Student: The target is a PaaI family thioesterase from Kallipyga, with this sequence: MIKEENLRFRINHNNFGLHIGVECEEVGEGYAEASMKIGEDLTNPYRIAQGGSLVSLADATMALALVYLDEAVTTIDISYHFMDSIKEGGTAYCRAEVANEGKKIVTLKAEVSDGEKILGISTATYYRLGRPMLPEGWEEREK

The starting binder is a nanobody: QVQLQESGGGLVQPGGSLRLSCAASGTDVFLFKMGWYRQAPGKERELVASIIASGKINYAESVEGRFTISRDNVKNTLYLQMNSLKPEDTAMYYCRDNRSGSWGQGTQVTVSS

The predicted pose of the binder on its target:
Amino acid sequence: MIKEENLRFRINHNNFGLHIGVECEEVGEGYAEASMKIGEDLTNPYRIAQGGSLVSLADATMALALVYLDEAVTTIDISYHFMDSIKEGGTAYCRAEVANEGKKIVTLKAEVSDGEKILGISTATYYRLGRPMLPEGWEEREK
Amino acid sequence: QVQLQESGGGLVQPGGSLRLSCAASGTDVFLFKMGWYRQAPGKERELVASIIASGKINYAESVEGRFTISRDNVKNTLYLQMNSLKPEDTAMYYCRDNRSGSWGQGTQVTVSS
């Protein structure tokens, strides 16, 4: 079950995701899709997307796929395999889904593309912290 | 089963306003990418406005500043507020759920002097 307030919290209070322009396209139970325009501030010296920005898109998208848990999570690890590049001006898309939901550890997989070709693939594990996703006083931060 | 039902079209004079509604079932206007499209006689269906889960909105250049897309999560309804209507806005207007690719049956908007 996806609660609107959990999704709003995850989107509006991921300051790094907002900074690099991650946009949540869709979300479902154990699934999410997000996008990120490759602006000048996200490029390496060769005017292609800096690798870390694509990893960050994947991480953010996989975290969105976990909103249905209604539970605070933290990243244990993330593995990303770079397969192709995307130039400044393009848009990267990421699709993420839960591969395995354990009582404490959730395994995710993701694919990053530019709409025509695969840019990379990723897996990650997240730890379930055993407390609600929304921290106390989160509404005050929205002001 | 996704079902989309548009309403709110009609005949208006140039400069007038209309508000279109799209009642949805079998999908979620908050979680999935939703859009309004229009088709004038003899033309292809074109995007008018879309909204994604994060709330980011995209408008066609021809309607920006005049049309406003919005959604009501409680009623599971998508809206299009159309202000400053022009004859070139005359078309059948359709609601779309991008994930399923489903369309509504459309509502006619006619702007004539």

Where do the two meet?

Tutor: The site on the target combines loop residues I2 and K3, helix residues E4, L7 and I11, and strand residues E23 to G28 and Y31. Numbering is sequential along each chain, with no antibody scheme. All the structures and binding changes here come from a computational model of the interface, and none is measured.

In the nanobody's CDR1, F30 lies against target E4 and L7, L31 against I2 and V27, and F32 against E26. In CDR2, I52 rests on target E25, S54 meets I11, E23 and C24, and K56 forms a salt bridge with E23. Binder L31, A53 and S54 also make backbone hydrogen bonds to the target's strand. Framework N73 hydrogen-bonds to target E4, and R99 in CDR3 reaches E26 and Y31.

Student: We compare each trial with the incumbent, the best design so far. Does the F32V variant show enhanced affinity over the starting design?

Tutor: Yes, predicted affinity is greatly enhanced, and F32V becomes the incumbent. The phenylalanine leans on target E26, whereas valine only grazes E25 and E26, and binder K56 loses its salt bridge with E23. These contacts don't explain the gain. Perhaps a compact, branched side chain suits the loop better than a ring beside the glutamates.

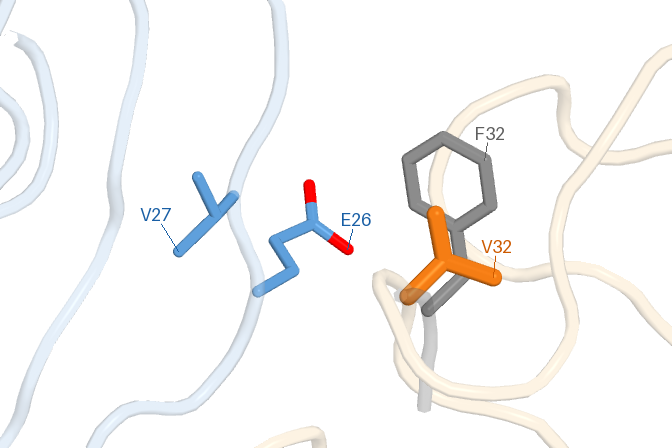
The F32V change near target E26 and V27, with the old side chain in gray, the new one in orange and target residues in blue. Dashes in these pictures mark polar contacts in a single prediction; the text counts only contacts that most of the models share.

Student: What's the likely effect of V32I?

Tutor: Likely no real change in predicted binding, so valine stays. Like valine, isoleucine only brushes target E25 and E26, and elsewhere binder F30 picks up contact with K3. Both side chains branch next to the backbone, and the extra carbon appears to be tolerated without adding anything useful.

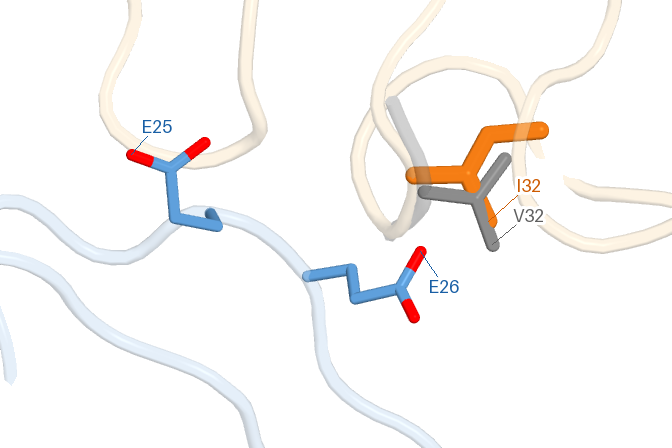
The V32I change beside target E25 and E26.

Student: Tell me whether the F30T variant gains or loses affinity for the target.

Tutor: It is predicted to lose affinity. In the incumbent, the CDR1 phenylalanine rests on E4 in the target's helix, which the shorter threonine hardly reaches. Binder L31 gains contact with V27, but that doesn't compensate. A glutamate has a nonpolar stem beneath its charge, and a broad ring probably covers it better.

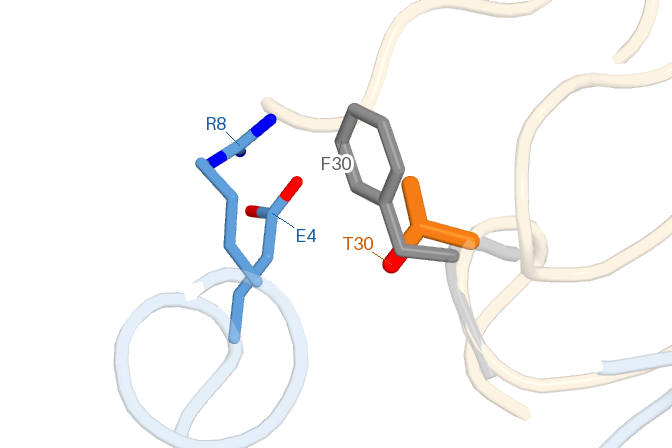
The F30T change with target E4 and R8.

Student: Does K56N improve on the incumbent?

Tutor: No, predicted affinity is diminished. Lysine and asparagine both lie against target E23, so the contacts alone don't account for it. Although the incumbent has no salt bridge here, lysine's positive charge may still be attracted to this acidic strand, and neutral asparagine gives that up.

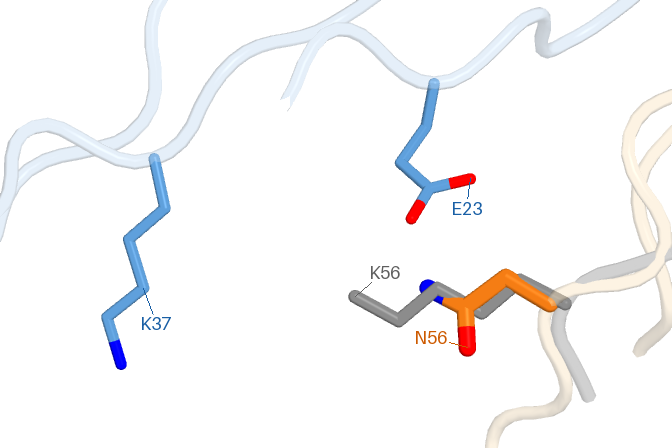
The K56N change with target E23 and K37.

Student: What should we expect from S54Q?

Tutor: A loss in modelled binding. This CDR2 serine nestles against target I11 and C24 and hydrogen-bonds to E23 and the C24 backbone. Glutamine keeps most of that, but touches E23 without the hydrogen bond. Next door, binder A53 loses its contact and backbone bond with C24, and N73 no longer rests on E4. The K56 salt bridge returns and L31 reaches V27, yet the longer side chain seems to disturb the close fit along the strand.

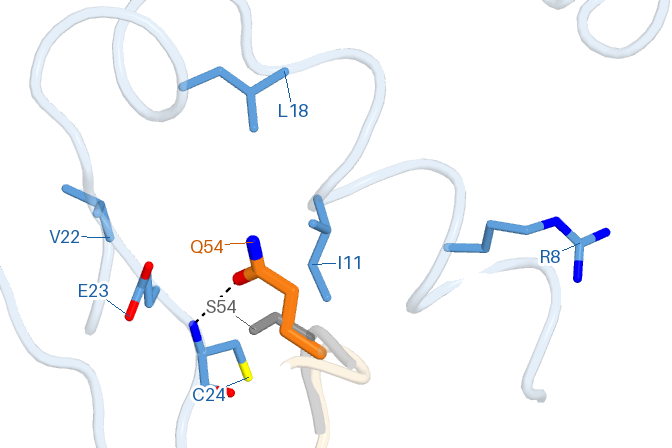
The S54Q change among target residues including I11, E23 and C24.

Student: Does I52K gain or lose affinity?

Tutor: It loses a great deal, by the prediction. Isoleucine in CDR2 sits against target E25. Lysine keeps that contact and adds salt bridges with E23 and E25, while binder S54 loses touch with I11. Exposed salt bridges often yield little, because the charges must shed water to pair. Branched, nonpolar isoleucine may also be better at holding this loop in position.

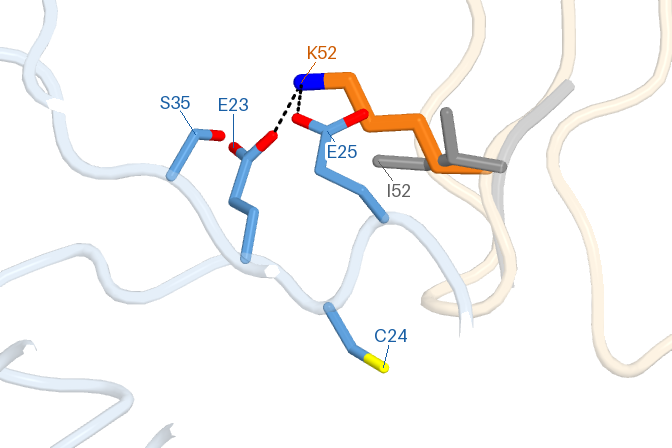
The I52K change with target E23, C24, E25 and S35.

Student: Does the L31I variant show enhanced affinity?

Tutor: No, its predicted affinity is comparable, and we keep leucine. Both residues touch target I2 and make the backbone hydrogen bond with V27. Isoleucine also leans on V27, while binder R99 loses contact with target Y31. This nonpolar patch apparently accepts either shape of a similarly sized aliphatic side chain.

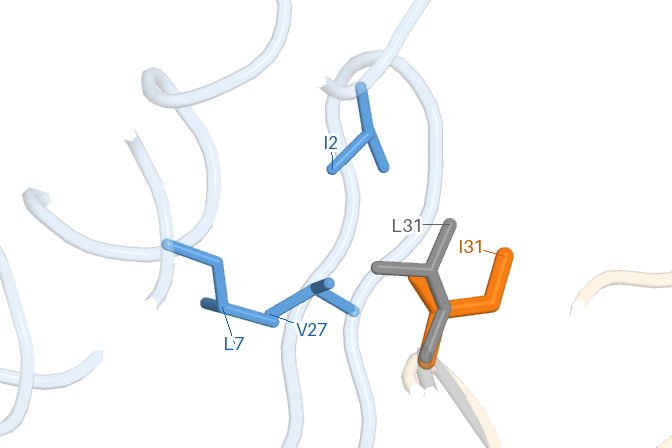
The L31I change with target I2, L7 and V27.

Student: What's the likely effect of S54N?

Tutor: Likely a large loss in binding, according to the model. Asparagine still touches target I11, hydrogen-bonds to E23 and keeps the backbone pairing with C24. It loses serine's snug contact with C24 and the additional hydrogen bond to that residue's backbone. Elsewhere, binder K33 meets E26 and K56 regains its salt bridge, while N73 loses its packing against E4. The amide is probably too bulky to settle where the hydroxyl does.

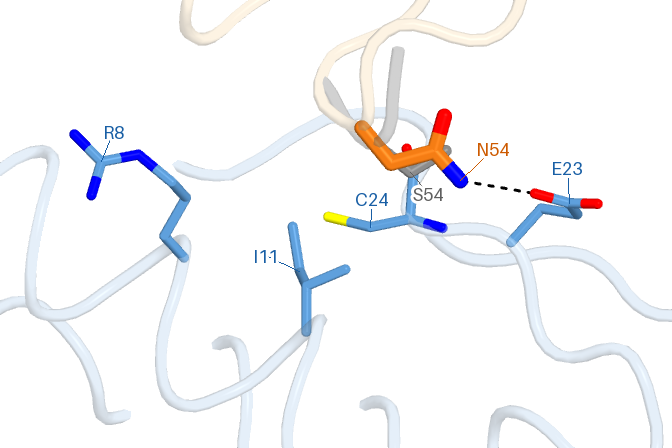
The S54N change with target R8, I11, E23 and C24.

Student: And does S54A gain or lose?

Tutor: It loses predicted affinity. Alanine preserves the contacts with target I11 and C24 and the backbone pairing, but without a hydroxyl it drops serine's other hydrogen bonds, to E23 and the C24 backbone. Binder L31 gains contact with V27 and K33 a backbone bond to E26, without making up the difference. Small size alone seems insufficient, which suggests that the hydroxyl itself contributes.

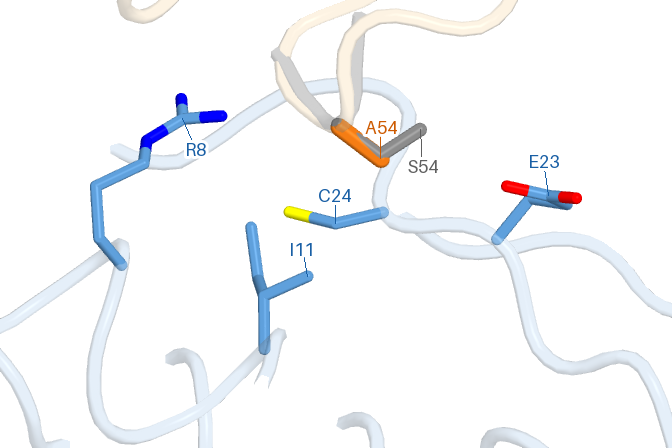
The S54A change with target R8, I11, E23 and C24.

Student: Does L31Y enhance affinity over the incumbent?

Tutor: No, the computed affinity is diminished. Tyrosine retains leucine's contact with target I2 and backbone bond with V27. It also spreads onto L7 and V27 and hydrogen-bonds to the backbone of E4. Binder N73, however, stops resting on E4. Fitting the ring may shift the nanobody against the helix, at a cost the new contacts don't repay.

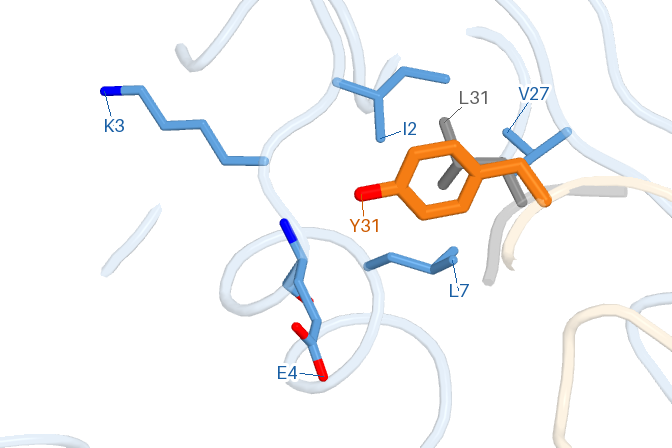
The L31Y change with target I2, K3, E4, L7 and V27.

Student: What effect is L31W likely to have?

Tutor: A large loss in predicted binding. Tryptophan reaches beyond target I2 to E4, L7 and V27, and the backbone bond survives. Binder K56 recovers its salt bridge, but N73 again loses its packing against E4. With isoleucine tolerated, tyrosine worse and tryptophan much worse, I infer that this patch has room for about a leucine.

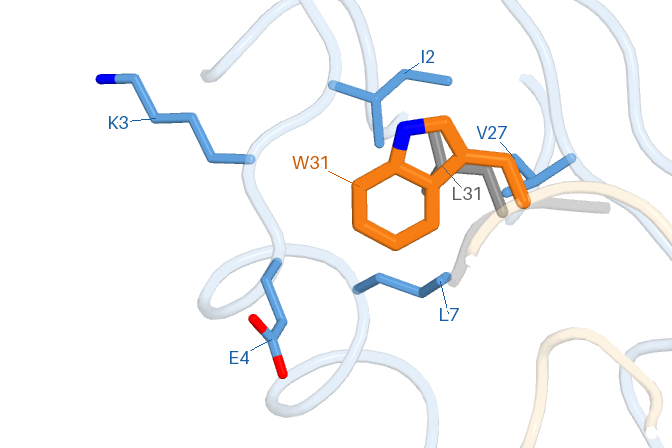
The L31W change with target I2, K3, E4, L7 and V27.

Student: Tell me whether F30L gains or loses affinity.

Tutor: The prediction is that it loses affinity. Leucine sits against target E4 as phenylalanine does, and binder L31 gains contact with V27, though N73's packing against E4 goes. Since threonine also falls short and leucine is amply nonpolar, the ring's broad, flat shape may be what matters.

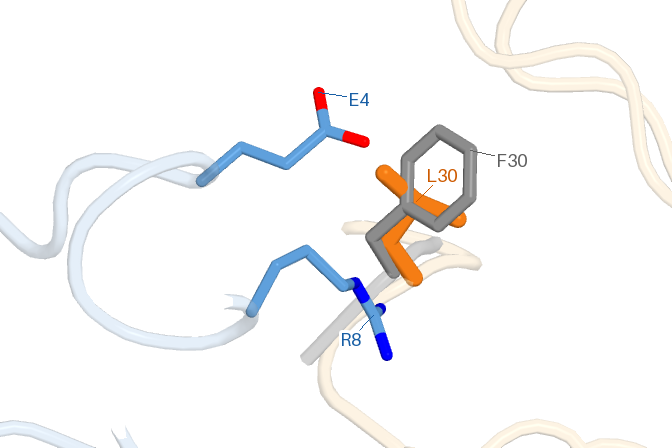
The F30L change with target E4 and R8.

Student: Is affinity enhanced with V32Y?

Tutor: No, it is predicted to be diminished. Where valine skims target E25 and E26, tyrosine presses on E26, much like the original phenylalanine, and binder K33 gains a backbone bond to E26. Both aromatics fare worse than valine, while isoleucine matches it. That points to a preference for a compact, branched residue, possibly for the sake of the loop's shape.

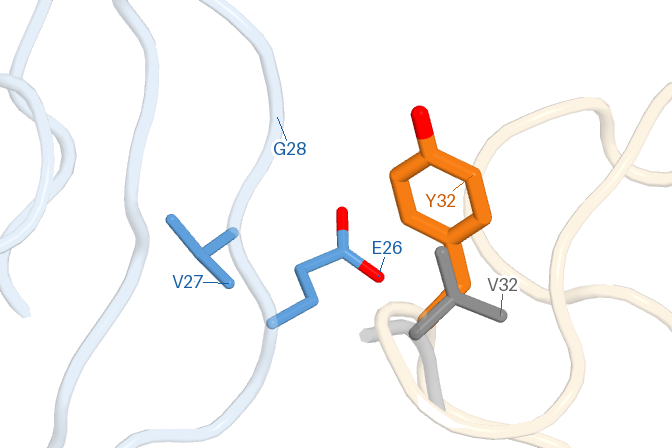
The V32Y change with target E26, V27 and G28.

Student: What's the likely effect of S54T?

Tutor: Likely a large drop in computed binding. Threonine keeps the backbone pairing with target C24 and touches E23, but loses serine's packing on I11 and C24 and its other hydrogen bonds. Farther away, binder F30 and N73 lose their packing against E4, and R99 loses a salt bridge with E26. L31 gains contact with V27 and K33 a backbone bond to E26. Threonine has a hydroxyl too, so its added methyl probably crowds a tight spot and shifts the wider interface.

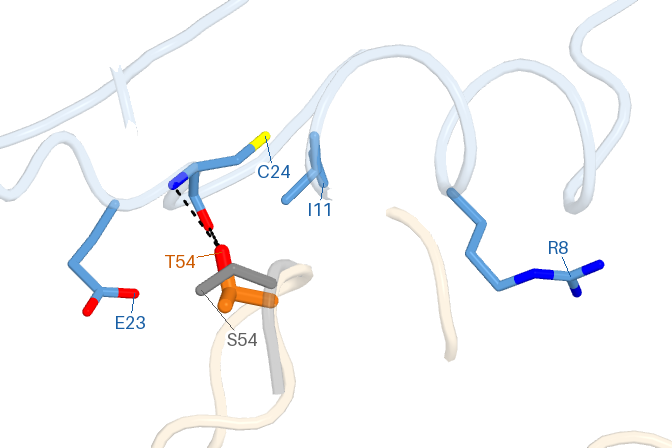
The S54T change with target R8, I11, E23 and C24.

Student: Does V29I gain or lose affinity for the target?

Tutor: It gains predicted affinity, making F32V+V29I the incumbent. Neither valine nor isoleucine at this CDR1 position keeps any consistent contact with the target. Its neighbours change, though: binder F30 now also lies against I2 and K3, and L31 against V27. The larger side chain may support the loop so that these residues sit better.

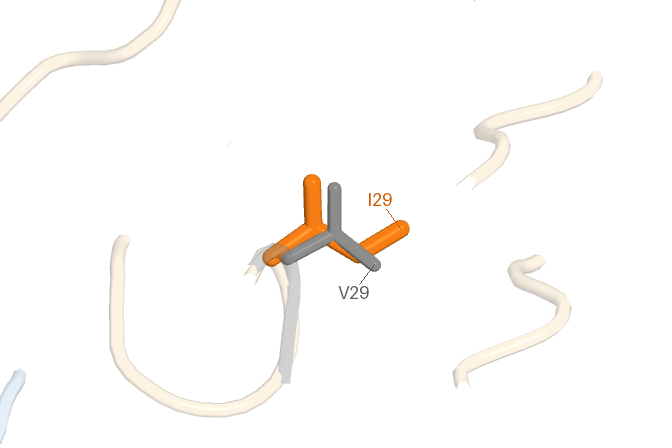
The V29I change, with no target residue close enough to be drawn.

Student: Does the F30K variant show enhanced affinity over that incumbent?

Tutor: No, predicted affinity is diminished. Phenylalanine now spans target I2, K3, E4 and L7. Lysine touches only E4, forming no salt bridge with it, and binder N73 loses its packing there. As with threonine and leucine, the replacement seems unable to match the ring's coverage.

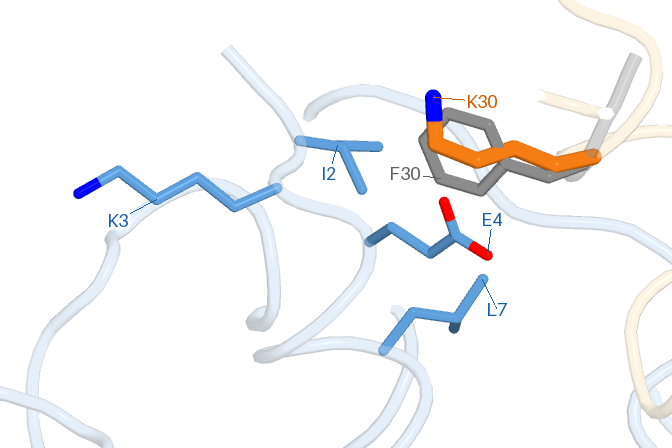
The F30K change with target I2, K3, E4 and L7.

Student: Which design comes out best overall?

Tutor: F32V+V29I, which is predicted to bind far better than the start, with moderate confidence in its modelled interface. Its sequence is: QVQLQESGGGLVQPGGSLRLSCAASGTDIFLVKMGWYRQAPGKERELVASIIASGKINYAESVEGRFTISRDNVKNTLYLQMNSLKPEDTAMYYCRDNRSGSWGQGTQVTVSS

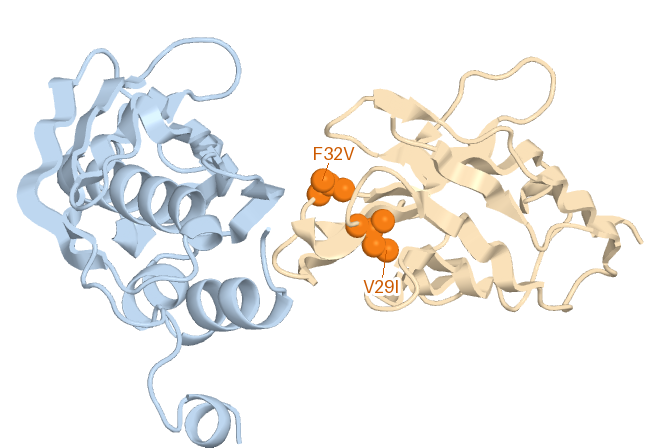
The whole final complex, with the target in pale blue, the binder in pale orange and the side chains changed from the start as orange spheres.

Student: So what does this target want from a binder?

Tutor: The predictions favor backbone pairing with the target's strand, through binder L31 to V27 and through A53 and S54 around C24, supported by closely fitting side chains. In CDR1, they favor phenylalanine at 30 to cover the start of the target chain, and leucine or isoleucine at 31 against I2 and V27. They also favor isoleucine at 29 and valine or isoleucine at 32, though these make little or no direct contact.

In CDR2, they favor nonpolar isoleucine at 52 against target E25, serine at 54 for its small size and hydroxyl, and lysine at 56 near E23. Binder N73 and R99 also contribute contacts, to E4 and E26 respectively, but no trial varies them.

The predictions argue against aromatic rings at 31 or 32, giving up the ring at 30, and either enlarging the serine at 54 or removing its hydroxyl. Adding positive charge at 30 or 52 also fares poorly, acidic as the site is. Fit appears to matter more here than extra contacts or salt bridges.